Edits to a minibinder against a RelE/ParE family toxin

The binder covered a surface that runs from the target's β-sheet onto two neighbouring helices. This surface has an exposed strand edge, a patch of aliphatic and aromatic side chains, and many acidic residues around them. The target is a bacterial type II toxin-antitoxin system toxin of the RelE/ParE family, and the binder was a 91-residue minibinder.

Target sequence: MSWRVVLRPEVEGDVAEAAGWYEERHKGLGAMFVEEVITVWDELAENPLLNSRRDQAKNVRWRYPKRFPYRIVYEVFDEERVVVVAAVLHATRADRHWRARV

Starting binder sequence: MLKYLEKYEVLYEFPEDKKERREAFRIDALGAFFYNLFIKSGLSDEEAKEKAIVETIKALGIEVKNEEELKKEADKLEEKASKFKVIKEKR

In silico complex, binder last:
Amino acid sequence: MSWRVVLRPEVEGDVAEAAGWYEERHKGLGAMFVEEVITVWDELAENPLLNSRRDQAKNVRWRYPKRFPYRIVYEVFDEERVVVVAAVLHATRADRHWRARV
Amino acid sequence: MLKYLEKYEVLYEFPEDKKERREAFRIDALGAFFYNLFIKSGLSDEEAKEKAIVETIKALGIEVKNEEELKKEADKLEEKASKFKVIKEKR
Repeated sequence: MSWRVVLRPEVEGDVAEAAGWYEERHKGLGAMFVEEVITVWDELAENPLLNSRRDQAKNVRWRYPKRFPYRIVYEVFDEERVVVVAAVLHATRADRHWRARV
Repeated sequence: MLKYLEKYEVLYEFPEDKKERREAFRIDALGAFFYNLFIKSGLSDEEAKEKAIVETIKALGIEVKNEEELKKEADKLEEKASKFKVIKEKR
């Protein structure tokens, strides 16, 4: 049984901003970033517990796209089989930015 | 009880179908990306929206021959992207 993947409203803007930044550096790189994020959505829908790092205090985890230093932060609701994606932020951003969203 | 709805006030949900999910997100992300670029370049909201849909159609590899086809394709993209639905917490 697959998991439902739902997004917080900030996530669309996170992805668009990151894609824009990459596209300004190299044509086509923004689209590649978007495709890798989509791949992560598919992977979360199949199993959100694999290949992830976990925050000690909450059922919050994060994962990275294959080629980009962006942390995709999500929360797992086991009983409901729901993944709530909270943030897509550059890995160098302070943790407080995604912690405010979970 | 649905804990995620108790915790989060506004959530967006993708279509469950993998193909539809990928398509809806791709359209939405590209559209938002182009819109933001045009706003930053000084275009009005209306101009930025119009140009963003055109660039999104191009990025998807869709060719249009005239304004009628452009409007038709733009409407299709909006419908596909609208398959993200807002899951408001209820009452």

In the starting design, the binder's first helix lay against the target's sheet, a short binder strand ran alongside the target's first strand, and the binder's second helix crossed the target's helices. All structures and outcomes here came from computation, and none was measured in an experiment. Each round edited the working design, meaning the best one so far, and was compared with it. Edits always refer to binder residues.

Round 1 tried Phe14→Tyr. On this prediction, the edit would make binding no different. Phe14, in the loop after the binder's strand, rested against the target's Val5, Leu7 and Trp41. Tyrosine kept the contacts with Leu7 and Trp41 but lost the one with Val5. This hydrophobic site seemed to accept either ring, with nothing gained from the hydroxyl. Phe14 stayed.

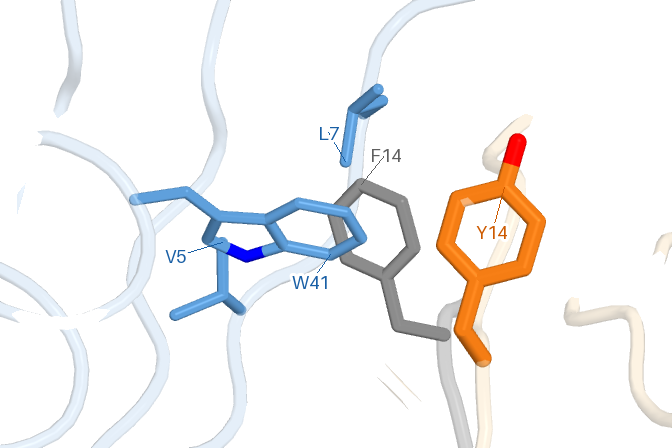
Phe14→Tyr beside the target's Val5, Leu7 and Trp41, with the old side chain in gray, the new one in orange and target residues in blue. Here and below, any dashes link polar atoms that lie close in one sampled model; the discussion ignores those that don't recur across predictions.

Round 2 tried Leu11→Pro, and the model indicated impaired binding. Leu11, on the binder's strand, had nestled against the target's Val6, Arg8 and Val84. The variant could not be placed reliably on the target, so its contacts are unknown. Proline lacks a backbone NH and fits poorly in a strand, so it may have disturbed the strand pairing as well as removing leucine's hydrophobic reach. The edit was dropped.

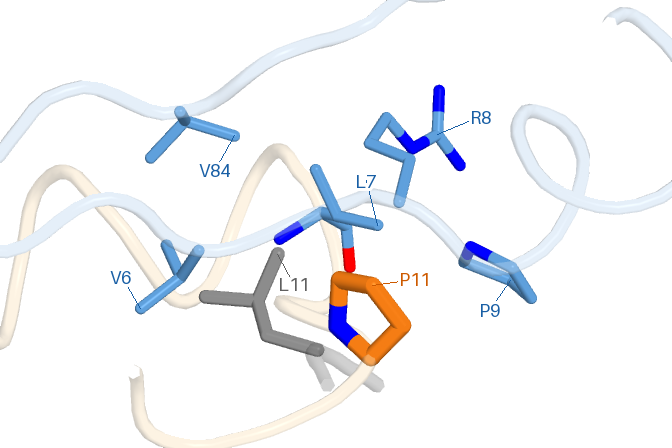
Leu11→Pro, with the variant laid onto the earlier design's pose, near the target's Val6, Leu7, Arg8, Pro9 and Val84.

Round 3 tried Tyr12→Lys + Asp28→Ser. The variant's affinity was estimated to be higher than that of the working design. Both edits bore on the target's Glu12. On the binder's strand, Lys12 kept the backbone hydrogen bond to the target's Leu7 and exchanged tyrosine's contact with Pro9 for a salt bridge to Glu12. In the second helix, Asp28 had held a negative charge close to that same glutamate, whereas Ser28 hydrogen-bonded to it. The binder's Phe84 also came into contact with the target's Leu7 and Glu12.

Replacing a repulsion with two favourable polar interactions is a plausible reason for the gain, though neither edit was tested alone. Both were carried forward.

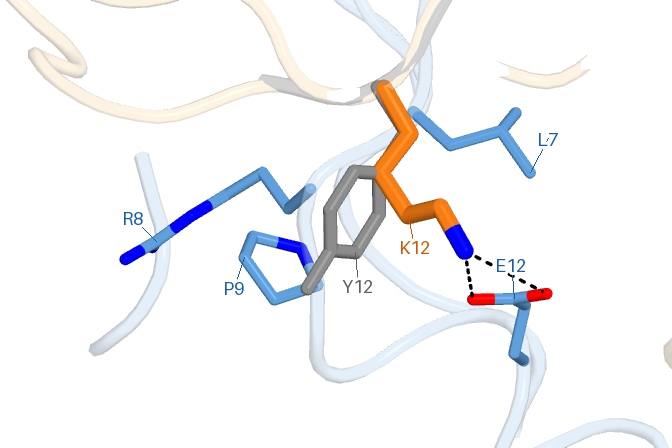
Tyr12→Lys with the target's Leu7, Arg8, Pro9 and Glu12.

Round 4 tried Arg26→Ala, and the variant was predicted to bind about as well as the working design. From the second helix, Arg26 had formed a salt bridge with the target's Glu35 and leaned on Ile38. Alanine only grazed the target's Val34 and Ile38. The bridge apparently added little, as often happens when water competes for both charges. Arg26 was retained.

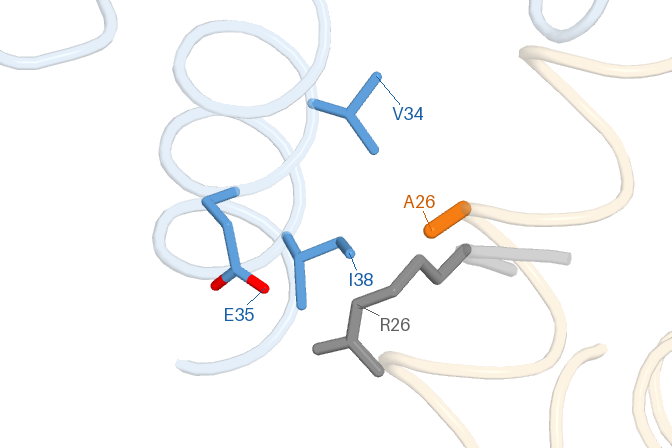
Arg26→Ala near the target's Val34, Glu35 and Ile38.

Round 5 tried Leu2→Lys, which the model rated a likely improvement. This residue, just ahead of the binder's first helix, hardly reached the target's Glu80 as either leucine or lysine, so direct contacts did not explain the result. A positive charge may suit the neighbourhood of the target's Glu79 and Glu80, or a polar residue may simply suit the end of the chain. Lys2 joined the working design.

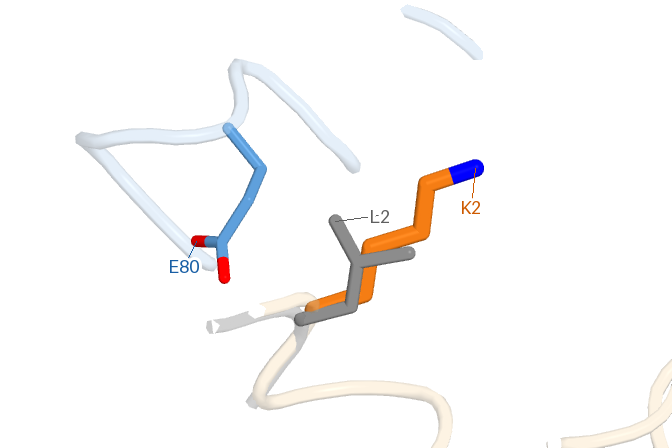
Leu2→Lys near the target's Glu80.

Round 6 tried Tyr4→Lys, and the computed call was greatly weakened binding. Tyr4, in the first helix, had hydrogen-bonded to the target's Arg4 while lying against Phe77, Glu80 and Val82. Lysine kept only a glancing contact with Phe77. The helix also settled differently: the binder's Leu5 took up the contacts with the target's Phe77, Glu80 and Val82, while the binder's Lys3 lost its hold on Phe77 and Glu80. The ring probably seated this helix in a way that a flexible, charged chain could not. The edit was discarded.

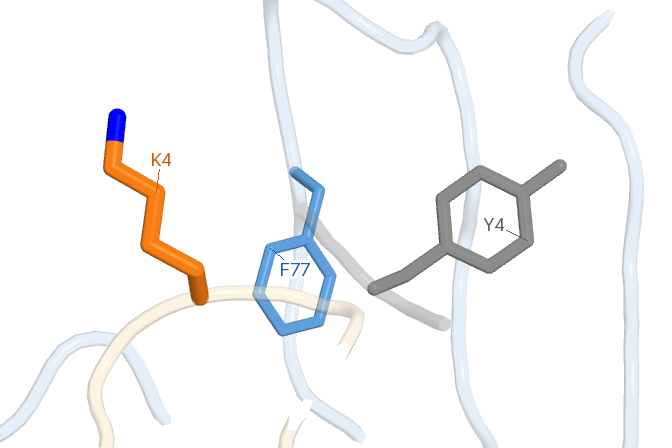
Tyr4→Lys beside the target's Phe77, with the old binder laid onto the new pose.

Round 7 tried Phe25→Glu. On this prediction, binding would be far weaker. Phe25 projected from the second helix into a hydrophobic patch formed by the target's Leu7, Val15, Val37, Ile38 and Trp41. With glutamate there, the model found no dependable arrangement of the complex. The likely cause was the loss of a large nonpolar anchor, together with the cost of burying a carboxylate on an already acidic target. Phe25 stayed.

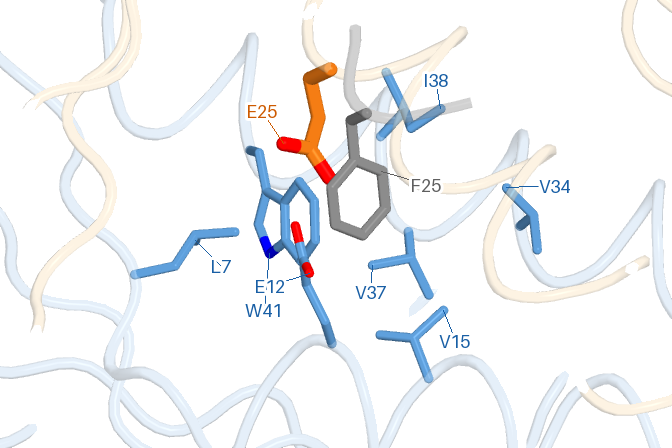
Phe25→Glu among the target's Leu7, Glu12, Val15, Val34, Val37, Ile38 and Trp41.

Round 8 tried Arg21→Ser, for which the model indicated severely impaired binding. Arg21, in the second helix, had formed a salt bridge with the target's Asp42, and serine made no lasting contact with the target. Elsewhere, the binder's Lys12 lay less closely against the target's Glu12. The contrast with Arg26 suggests that salt bridges on the same helix can differ greatly in value. This one bordered the hydrophobic patch, where partial shelter from water may have strengthened it. Arg21 was kept.

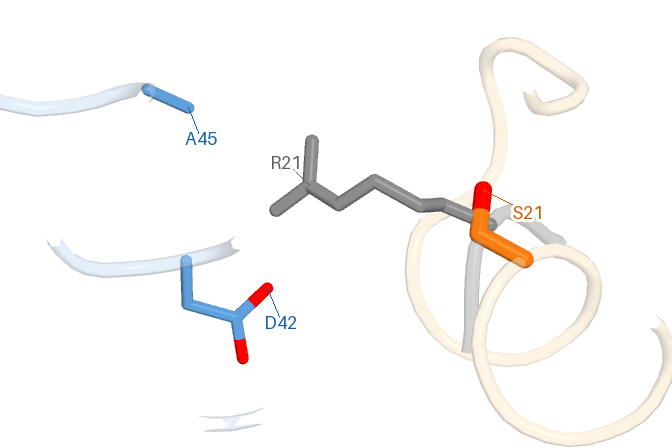
Arg21→Ser near the target's Asp42 and Ala45.

Round 9 tried Phe14→Pro. Affinity was estimated to be much lower than that of the working design. The ring's contacts with the target's Val5, Leu7 and Trp41 gave way to a contact with Val6, and the binder's first helix shifted, with Tyr4 losing its hydrogen bond to the target's Arg4. Since tyrosine had been tolerated here, the loss could reflect the missing aromatic ring, proline's constraint on the loop, or both. The working design was unchanged.

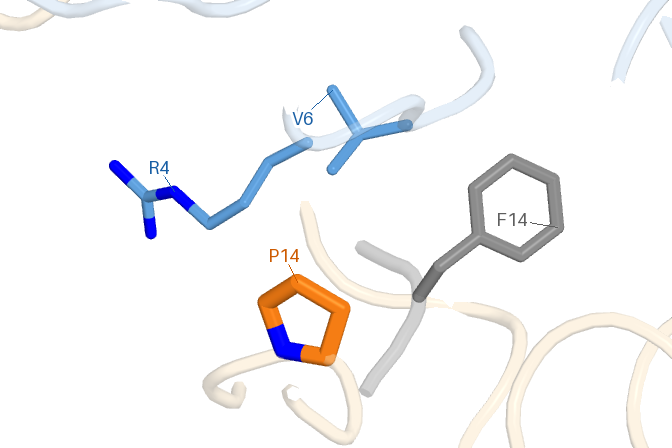
Phe14→Pro near the target's Arg4 and Val6, with the old binder laid onto the new pose.

Round 10 tried Tyr4→Met + Arg21→Trp, and this variant was predicted to bind far worse. Met4 still lay against the target's Phe77, Glu80 and Val82, and reached Val84 too, but the hydrogen bond to Arg4 was gone. Trp21 touched the target's Trp41 and Asp42 without replacing the salt bridge. The loss cannot be divided between the two edits. Together with rounds 6 and 8, it suggests that filling the space was not enough and that at least one of these polar interactions mattered. Neither edit was kept.

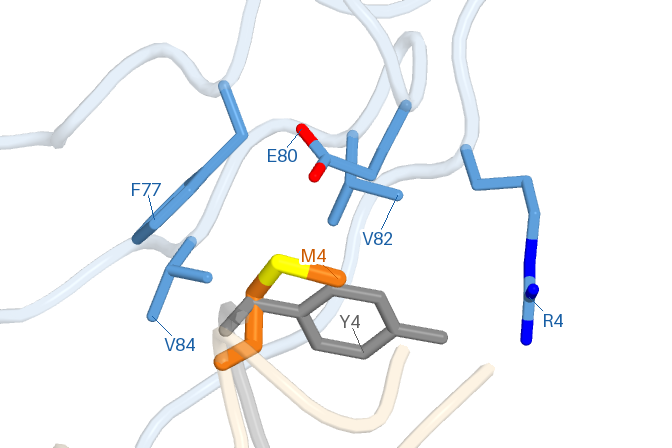
Tyr4→Met with the target's Arg4, Phe77, Glu80, Val82 and Val84.

Round 11 tried Lys2→Arg, which was likely a wash according to the model. Like lysine, arginine only brushed the target's Glu80. This fits a general preference for a charged or polar residue here, with no specific pairing required. Lys2 remained.

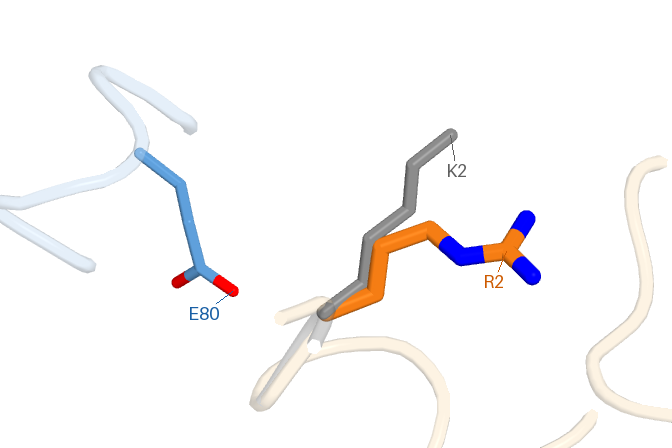
Lys2→Arg near the target's Glu80.

Round 12 tried Phe33→Leu, and the computed call was greatly improved binding. Phe33, in the second helix, had lain across the target's Ala16, Ala19, Gly20 and Glu23. Leucine kept Ala19 and Glu23 and reached Gly30. Its binder neighbours also joined in, with Phe34 meeting the target's Glu23 and Leu37 meeting Gly20 and Glu23. Alanines and glycines make a shallow surface, and the smaller side chain probably let the helix settle more closely onto it. Leu33 was carried forward.

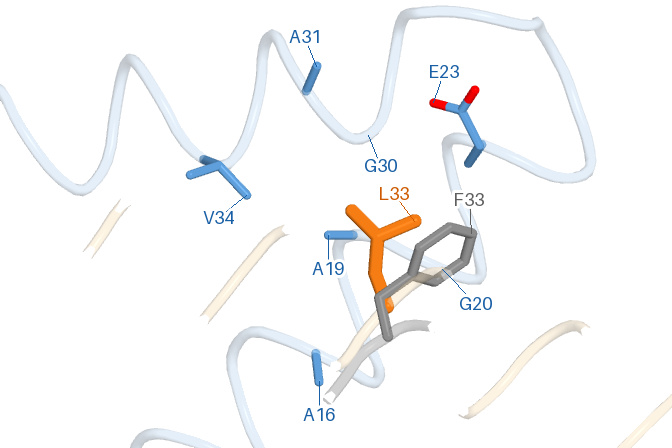
Phe33→Leu against the target's Ala16, Ala19, Gly20, Glu23, Gly30, Ala31 and Val34.

Round 13 tried Lys3→Asp. On this prediction, binding would be about the same. In the first helix, aspartate gave up lysine's salt bridge to the target's Glu79 and brought a negative charge near Glu80. It kept the contact with the target's Phe77 and the backbone hydrogen bond to Glu80. These surviving interactions may have mattered more than the side chain's charge. Lys3 stayed.

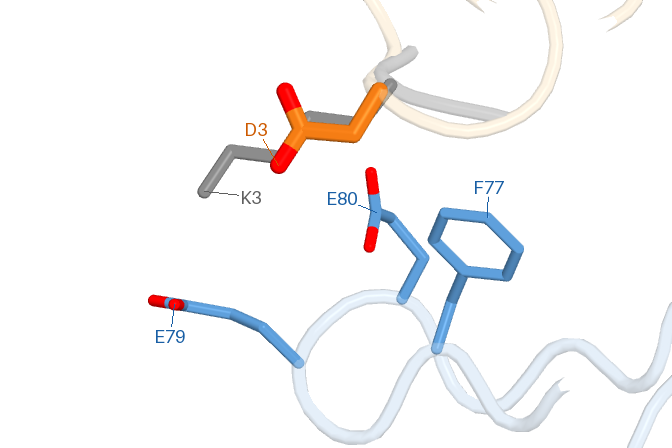
Lys3→Asp beside the target's Phe77, Glu79 and Glu80.

Round 14 tried Lys18→Arg + Lys40→Tyr, and the model indicated essentially unaltered binding. Both positions lie in the second helix. Lys18 had merely touched the target's Asp42, and arginine formed a salt bridge with it. Tyr40 lost lysine's salt bridge to the target's Glu24 and found no stable contact of its own. A gain and a loss may have cancelled, or both may have been unimportant. Neither edit was adopted.

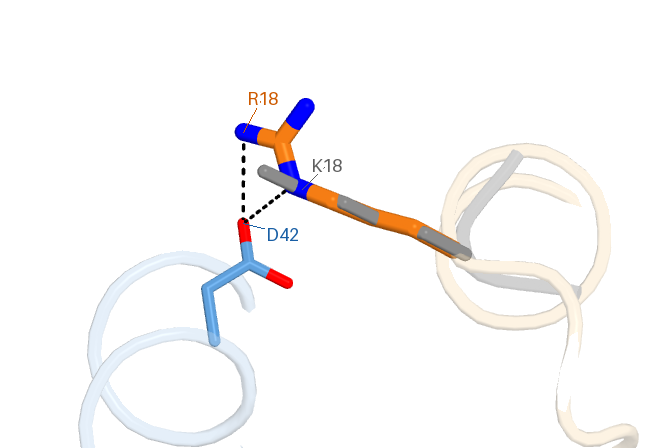
Lys18→Arg near the target's Asp42.

Round 15 tried Ala29→Gly. Affinity was estimated to be close to that of the working design. Removing this methyl group from the second helix loosened the contact with the target's Val34, which the binder's Phe25 then reached. The binder's Phe14 also slipped away from the target's Val5 and Trp41 toward Glu12. The interface seemed able to absorb these rearrangements, so Phe14's exact ring contacts may not have been essential. Ala29 was retained.

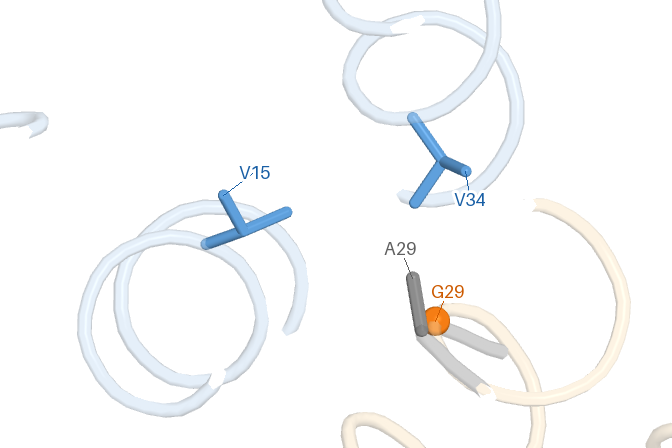
Ala29→Gly near the target's Val15 and Val34.

Round 16 tried Phe84→Val, and predicted binding was about the same. Phe84, in a loop near the binder's C-terminus, had touched the target's Leu7 and Glu12, while valine made no consistent contact. The binder's Phe14 again moved toward Glu12 and may have compensated. The ring appeared dispensable, which also makes it an unlikely source of the gain in round 3. The edit was not taken up.

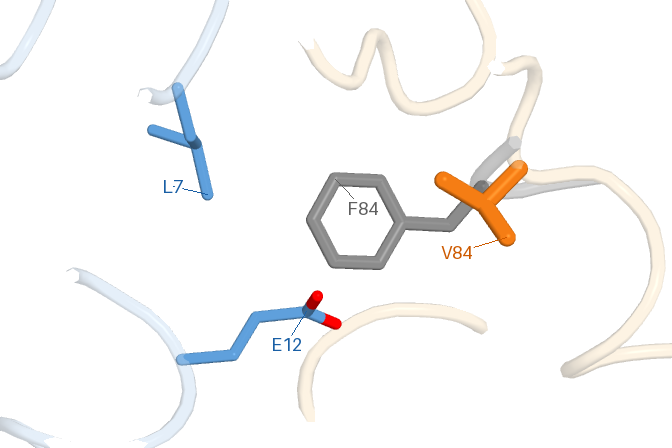
Phe84→Val near the target's Leu7 and Glu12.

The best design overall was the one from round 12, carrying Leu2→Lys + Tyr12→Lys + Asp28→Ser + Phe33→Leu. It was predicted to bind far better than the starting design, and its interface was modelled with confidence.

Final binder sequence: MKKYLEKYEVLKEFPEDKKERREAFRISALGALFYNLFIKSGLSDEEAKEKAIVETIKALGIEVKNEEELKKEADKLEEKASKFKVIKEKR

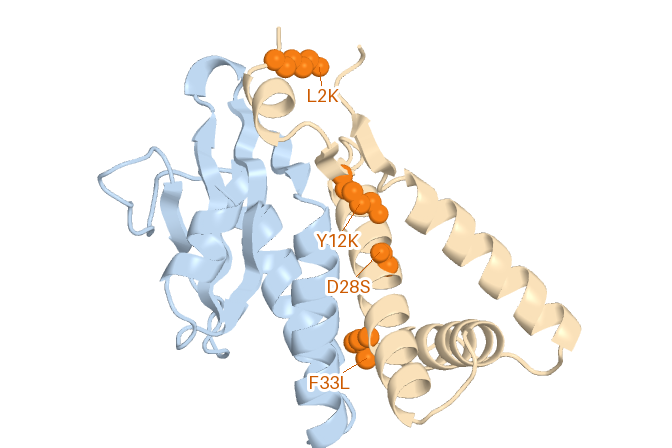
The whole final complex, with the target in pale blue, the binder in pale orange and the side chains that differ from the start as orange spheres.

For this target, the predictions favor a hydrophobic core with a few well-placed polar partners. On the binder, they favor Phe25 in the patch around the target's Ile38 and Trp41, Tyr4 against the target's Phe77 and Arg4, and Arg21 paired with the target's Asp42. They also favor leucine at binder position 11 and phenylalanine or tyrosine at 14, although the evidence for needing these rests on comparisons with proline. The shallow surface around the target's Ala19 and Gly20 suited leucine at position 33 better than phenylalanine. The target's Glu12 was best met by Lys12 and Ser28 together, and position 2 did better with lysine or arginine than with leucine.

The predictions argue against proline at binder positions 11 and 14, a carboxylate at 25, lysine at 4 and loss of the positive charge at 21. Binder positions 3, 26, 29 and 84 tolerated the edits tried, as did 18 and 40 when changed together, so these look like the places with the most freedom.